Mutating a minibinder against a SET domain protein

The target is a SET domain-containing protein from the Peronosporaceae, possibly a single domain of it: MVEVSRNPERIRFPDIGATDMCKCAFDHFRDDCVNARTGYYCTAANCRRNGKCSNSLYECKDLELTVTAANGIGVKATAAVYAGAILGNYTGVLTTHDIEASDEQTCEYAMKLQQKSSRCKTVYIDATTCGGMTRMMNHSCKAACRFVELRNSANVVVVVVANRNIKEGEEVTVDYVDPWCDCHCGEPNCRG

The starting design is a 64-residue minibinder: QSYSEEEEEVEAFMEALKNGELSREEAVELANKLMKEFTNEELLNKLLQPIQKYLFKNFYFKKR

A model of the two together, with the target as the first chain:
Amino acid sequence: MVEVSRNPERIRFPDIGATDMCKCAFDHFRDDCVNARTGYYCTAANCRRNGKCSNSLYECKDLELTVTAANGIGVKATAAVYAGAILGNYTGVLTTHDIEASDEQTCEYAMKLQQKSSRCKTVYIDATTCGGMTRMMNHSCKAACRFVELRNSANVVVVVVANRNIKEGEEVTVDYVDPWCDCHCGEPNCRG
Amino acid sequence: QSYSEEEEEVEAFMEALKNGELSREEAVELANKLMKEFTNEELLNKLLQPIQKYLFKNFYFKKR
């Protein structure tokens, strides 16, 4: 799995440090962790579980590709996933090129960061040419997961977080929240 | 398994996908097998690119 986005432009972010040690005595969901609530991911430096909690970054081995009911391709869980757990990173190429303002063909795999660079530029993660498995996840209006931007020190990541428990074998979907495209997910309350 | 052997397998997989030689089911099964065997991040990235390019038919929209 690609854990870190490529950075050919050498984009830098402000260093906001790590938080103090969290109180994780056991593995817990994001909403129970002070780091998760304040937008930090856990590492050995700020986690009582030594960076091995559900709010930490790691190579997720509980995902694989699957053929979907519509004869497409998506991602499924290979083990149960609890609400609040991080399933993986959305990675690609970091760029300050303004993909949204381009009159060119829309980049299907670009994600805009909330955090600006140290030079106050808008930064995108462009997963068109490289990235991890999370870029293969399909959209759903009632998605099992959401994207969350997290910080630690001078690092910025976007992770996929479970909104609810996900069963083994279940397709893992995310809400891309993209008003540019009609959604055909088939959910009763589909916004498309 | 050495890096050069893994690279050869990825190139063969990419060529098979490009030529339409694998069904979606065969491609998914093979890709999942290779992803479990490989540890090299650059090769894993290469494995996903042709799936994204040649087989990924998004019933849903994919961007933000």

The binder's second helix lies against target residues E64 to V67, N71 and I73. Its third helix meets Y109 and the stretch from T128 to M136, and its tail reaches toward N138, H139, W180 and C181. Nothing here has been measured: all structures and binding outcomes are predictions. Each variant is compared with the baseline, the best design so far, and mutations always refer to the binder.

The first variant, Y3L, replaces a tyrosine in the first helix that has no steady contact with the target. Relative to the baseline, predicted binding is essentially unchanged. The leucine makes no steady contact either, as suits a position outside the interface, although binder K62 now rests on target E108. The mutation is not kept.

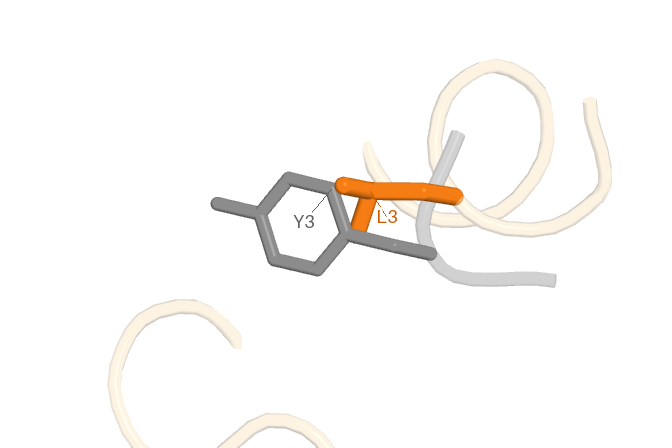
Y3L, with no target residue near enough to draw; close-ups show the old side chain in gray, the new in orange and target residues in blue. Here and below, any dashes link polar atoms that lie close in one sampled model; some don't hold up in repeat predictions, and the text doesn't count them.

L48D+F61K puts charges in place of a third-helix leucine lying on target G132 and a tail phenylalanine lying on target C181. The computed effect on binding is strongly detrimental, and the variant is dropped. It cannot be placed reliably on the target. Glycine lets a hydrophobic side chain approach the backbone closely, and burying aspartate there would be costly, but the lysine may also be to blame.

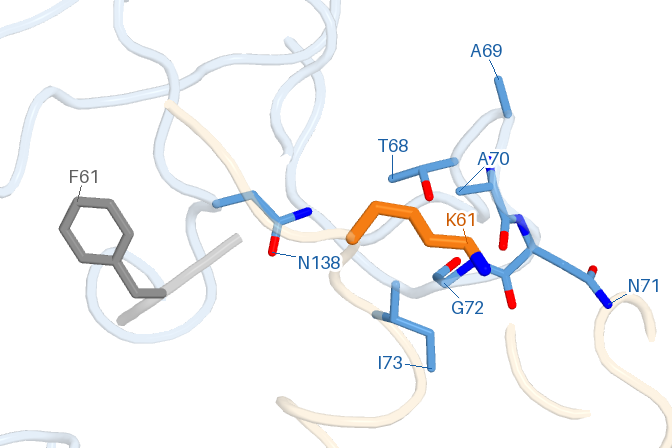
F61K, laid onto the earlier pose, with target T68 to I73 and N138.

F56W enlarges a loop residue that touches target I73, M136 and N138. The model suggests it makes little difference to binding. Tryptophan retains I73 and M136 but loses N138, and binder Y60 leaves target H139. Extra aromatic bulk apparently adds nothing, so the baseline stands.

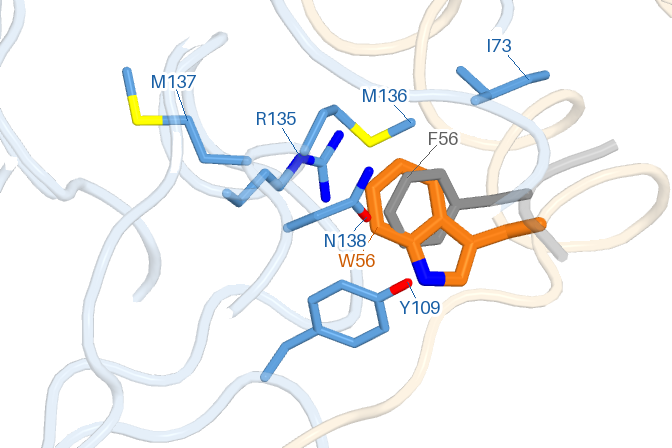
F56W with target I73, Y109 and R135 to N138.

M35I+L48N changes a second-helix methionine that contacts target L65 and M133, along with the leucine over target G132. The prediction for binding is very unfavorable, with no dependable pose, and the pair is discarded. Both variants with a polar residue at 48 fare badly, which suggests a need for hydrophobicity. Neither isolates that position, however, and the branched isoleucine may fit poorly at 35.

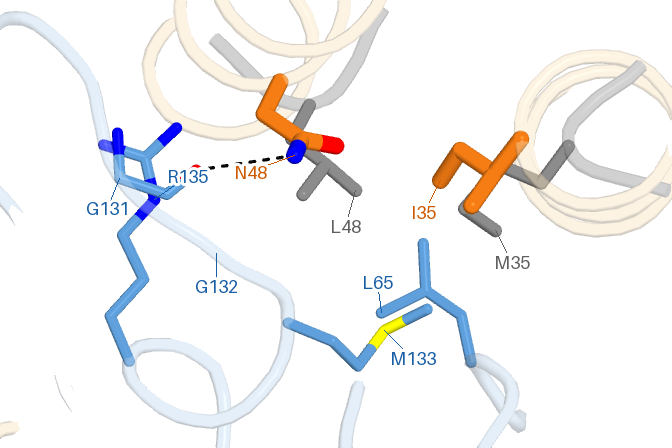
M35I+L48N with target L65, G131 to M133 and R135.

V28P+E41Q+Q52H+F59A alters two well-connected residues and two marginal ones. V28 sits against target L65, T66, V67 and I73, while Q52 touches target Y109 and hydrogen-bonds to R135 and the T128 backbone. E41 only grazes target E3 and V4, as F59 does H184. For predicted binding, the combination is very harmful and is rejected. No convincing complex emerges. Proline, which disrupts helices, is a natural suspect, though the four effects cannot be separated.

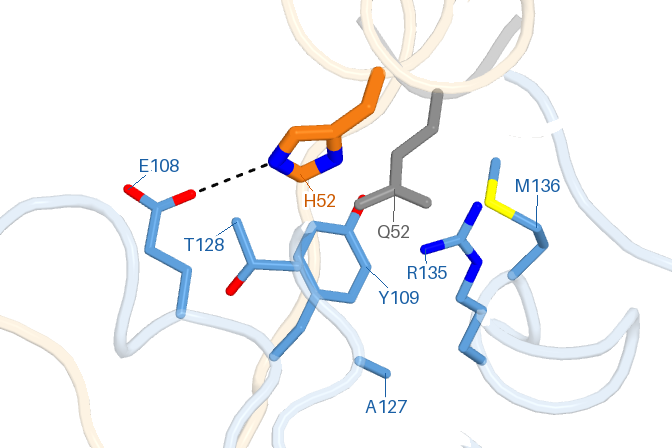
Q52H with target E108, Y109, A127, T128, R135 and M136.

F56N+F59Y makes two phenylalanines more polar, the first lying on target I73, M136 and N138, the second at the fringe near H184. Modelled binding stays about level. N56 touches target I73 and hydrogen-bonds to its backbone, Y59 bonds to target Q105 and rests on E108, and binder L48 reaches target L65. Polar contacts may be compensating for lost packing. Neither mutation is carried forward.

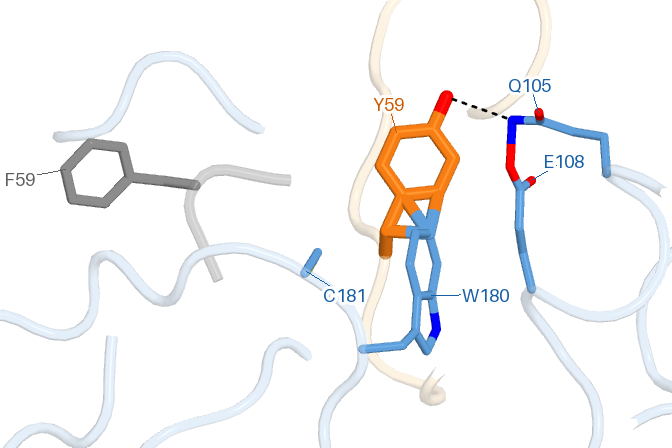
F59Y, with the old binder laid onto the new pose, beside target Q105, E108, W180 and C181.

K57T shortens a loop residue with no consistent target contact. Its expected effect on binding is neutral. Threonine only brushes target G72, presumably too lightly to matter, and the baseline keeps its lysine.

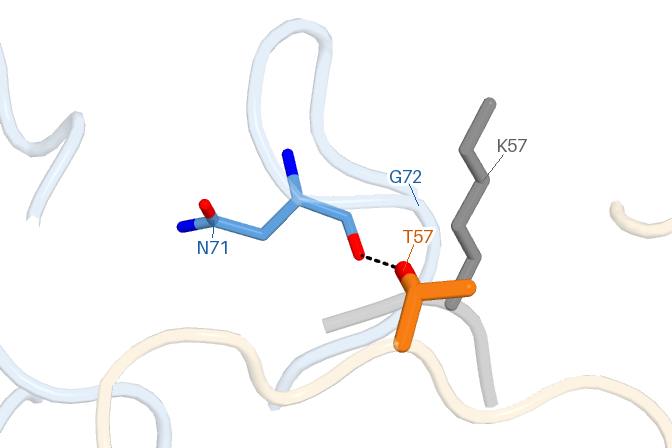
K57T with target N71 and G72.

R64I replaces the binder's last residue, which skims target D178 and W180. By the prediction, it probably leaves binding as it is. Isoleucine settles on a different patch, target A110 and M111, but a mobile chain end may gain little from such packing. It is not retained.

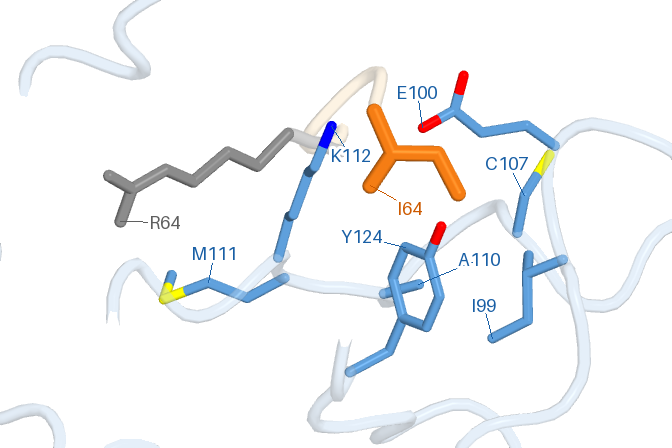
R64I, with the old binder laid onto the new pose, near target C107, A110, M111 and K112.

Y60F removes the hydroxyl from a tail residue that rests on target H139. The computed verdict on binding is neutral. The ring now lies on target Y90. Meanwhile binder N45 loses its contacts with target C130 and G131, and bonds to R135 through its backbone instead of its side chain. Gains and losses may cancel, and the baseline is unchanged.

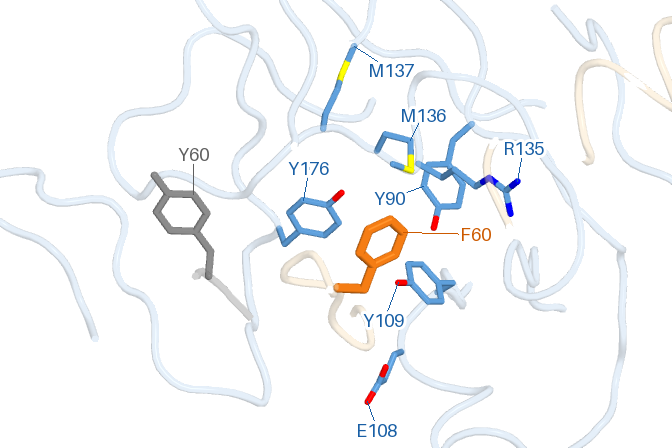
Y60F, with the old binder laid onto the new pose, near target Y90, E108, Y109, R135 and Y176.

N32H+I51A+Q52D+K63F changes four interface residues. N32 touches target E64 and bonds to the L65 backbone, I51 covers target I73 and M136, Q52 bonds to target T128 and R135, and K63 lies on target W180. The set is predicted to damage binding severely and is abandoned. No trustworthy pose remains. Alanine probably leaves a hydrophobic gap, and aspartate may be too short to replace glutamine, but no single cause is established.

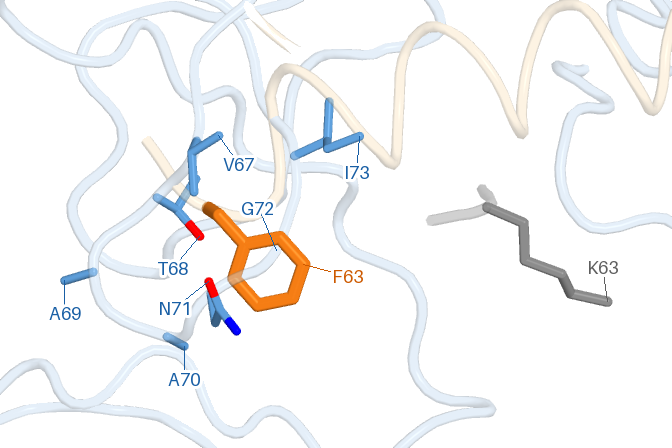
K63F, laid onto the earlier pose, with target V67 to I73.

E25D+N58R changes two peripheral residues: E25 grazes target V67 and N71, and N58 grazes target N138. Predicted binding holds roughly steady. D25 still brushes V67, while R58 lies against target E108, Y109 and Y176, hydrogen-bonding to Y176 and the backbones of E108 and R135. The contacts do not explain why so extensive a network brings no gain. The pair is set aside.

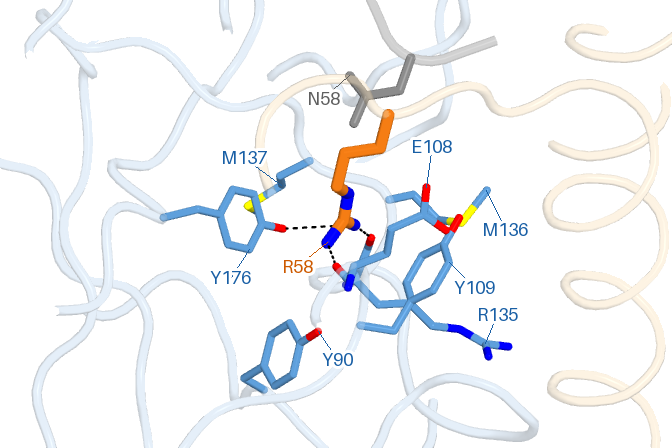
N58R with target Y90, E108, Y109, R135 and Y176.

F56R puts a long, charged side chain in place of the ring on target I73, M136 and N138. The modelled effect on binding is favorable, and this variant becomes the baseline. Arginine still lies on M136 but also hydrogen-bonds to target Y109, N138 and the backbones of I73, M136 and M137. Binder L48 gains target L65, and R64 bonds to the target W180 backbone. The site seems to reward reach combined with hydrogen-bond donors: tryptophan has size but little bonding capacity, and asparagine is short.

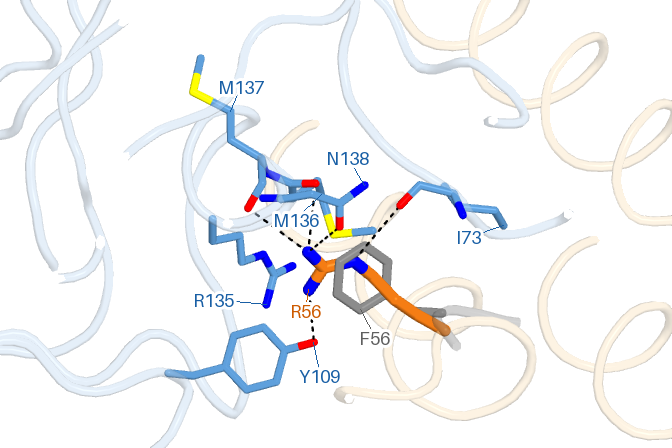
F56R with target I73, Y109 and R135 to N138.

E41H+L55A is made on this baseline, in which E41 touches target M1 and L55 touches target I73. The pair is predicted to improve binding, and both mutations are carried forward. H41 lies against target E3 and E59, bonding to E59 and the M1 backbone, while A55 rests on target M136. Binder R24 gains packing on target V67 and I73, and N45 bonds to the target T129 backbone, though R56 loses its bonds to I73, Y109 and M136. Removing a negative charge near the target's glutamates plausibly helps, and alanine may let the binder settle differently. Neither mutation is tested alone.

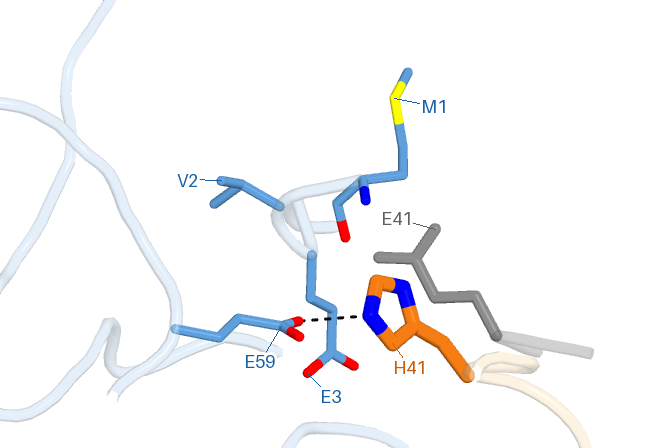
E41H with target M1, V2, E3 and E59.

M35L shortens the side chain that spans target L65 and M133. The expected outcome for binding is neutral. Leucine keeps L65 and gives up M133, so that farther contact appears dispensable. Methionine stays in the baseline.

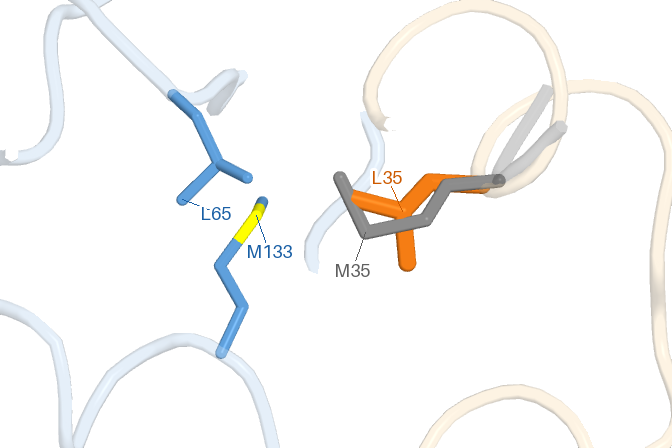
M35L with target L65 and M133.

S4A+Q49I+Q52M+F59Y combines one position away from the target with three on it. S4 has no steady contact. Q49 touches target T129, Q52 touches target Y109, and both bond to R135, with Q52 also bonding to the T128 backbone. F59 by now lies on target H139, Y176, C181 and C183. For predicted binding the set is beneficial, and it becomes the baseline.

A4 remains out of contact, I49 rests on T129, and Y59 keeps its predecessor's partners except C181. M52 packs against target Y109, T128, R135 and M136, preserving a bond from its own backbone to Y109, while binder L48 loses target M133. Hydrophobic packing may outweigh the surrendered glutamine bonds. Methionine also has a flexible reach that histidine and aspartate lack, but none of these mutations can claim the gain alone.

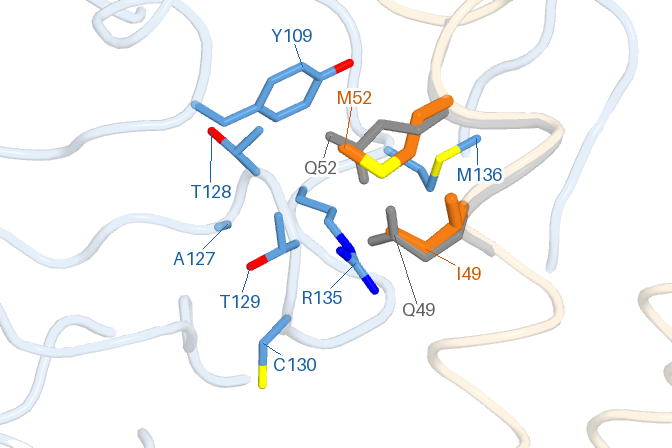
Q49I+Q52M with target Y109, A127 to C130, R135 and M136.

The best design overall carries S4A+E41H+Q49I+Q52M+L55A+F56R+F59Y. It is predicted to bind far better than the starting design, with a confidently modelled interface. Its sequence is: QSYAEEEEEVEAFMEALKNGELSREEAVELANKLMKEFTNHELLNKLLIPIMKYARKNYYFKKR

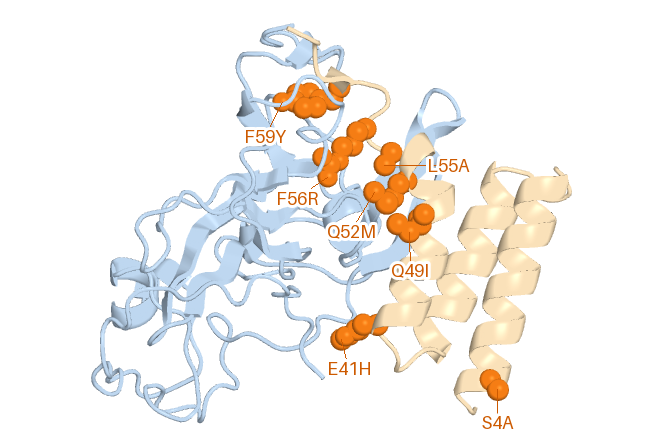
The final complex, with the target in pale blue, the binder in pale orange and the mutated side chains as orange spheres.

The predictions favor a hydrophobic center with polar anchors around it. Binder V28 and methionine or leucine at 35 cover the target strand around L65, while L48, I49, I51, M52 and a small A55 cover target I73, T129, G132 and M136. Binder R24, N32 and N45 hydrogen-bond to the target backbone, and histidine suits position 41 beside target E3 and E59. The clearest single preference is for arginine at 56, which in the final model bonds to target Y90, Y176 and the backbones of E108 and R135. Aromatic rings at 59 and 61 cover target H139, Y176, C181 and C183.

The predictions argue against proline at 28, polar residues at 48, alanine at 51, histidine or aspartate at 52 and lysine at 61, although each appears only alongside other mutations. The changes tried at 3, 57, 60 and 64 offer little, and added contacts alone do not ensure better predicted binding.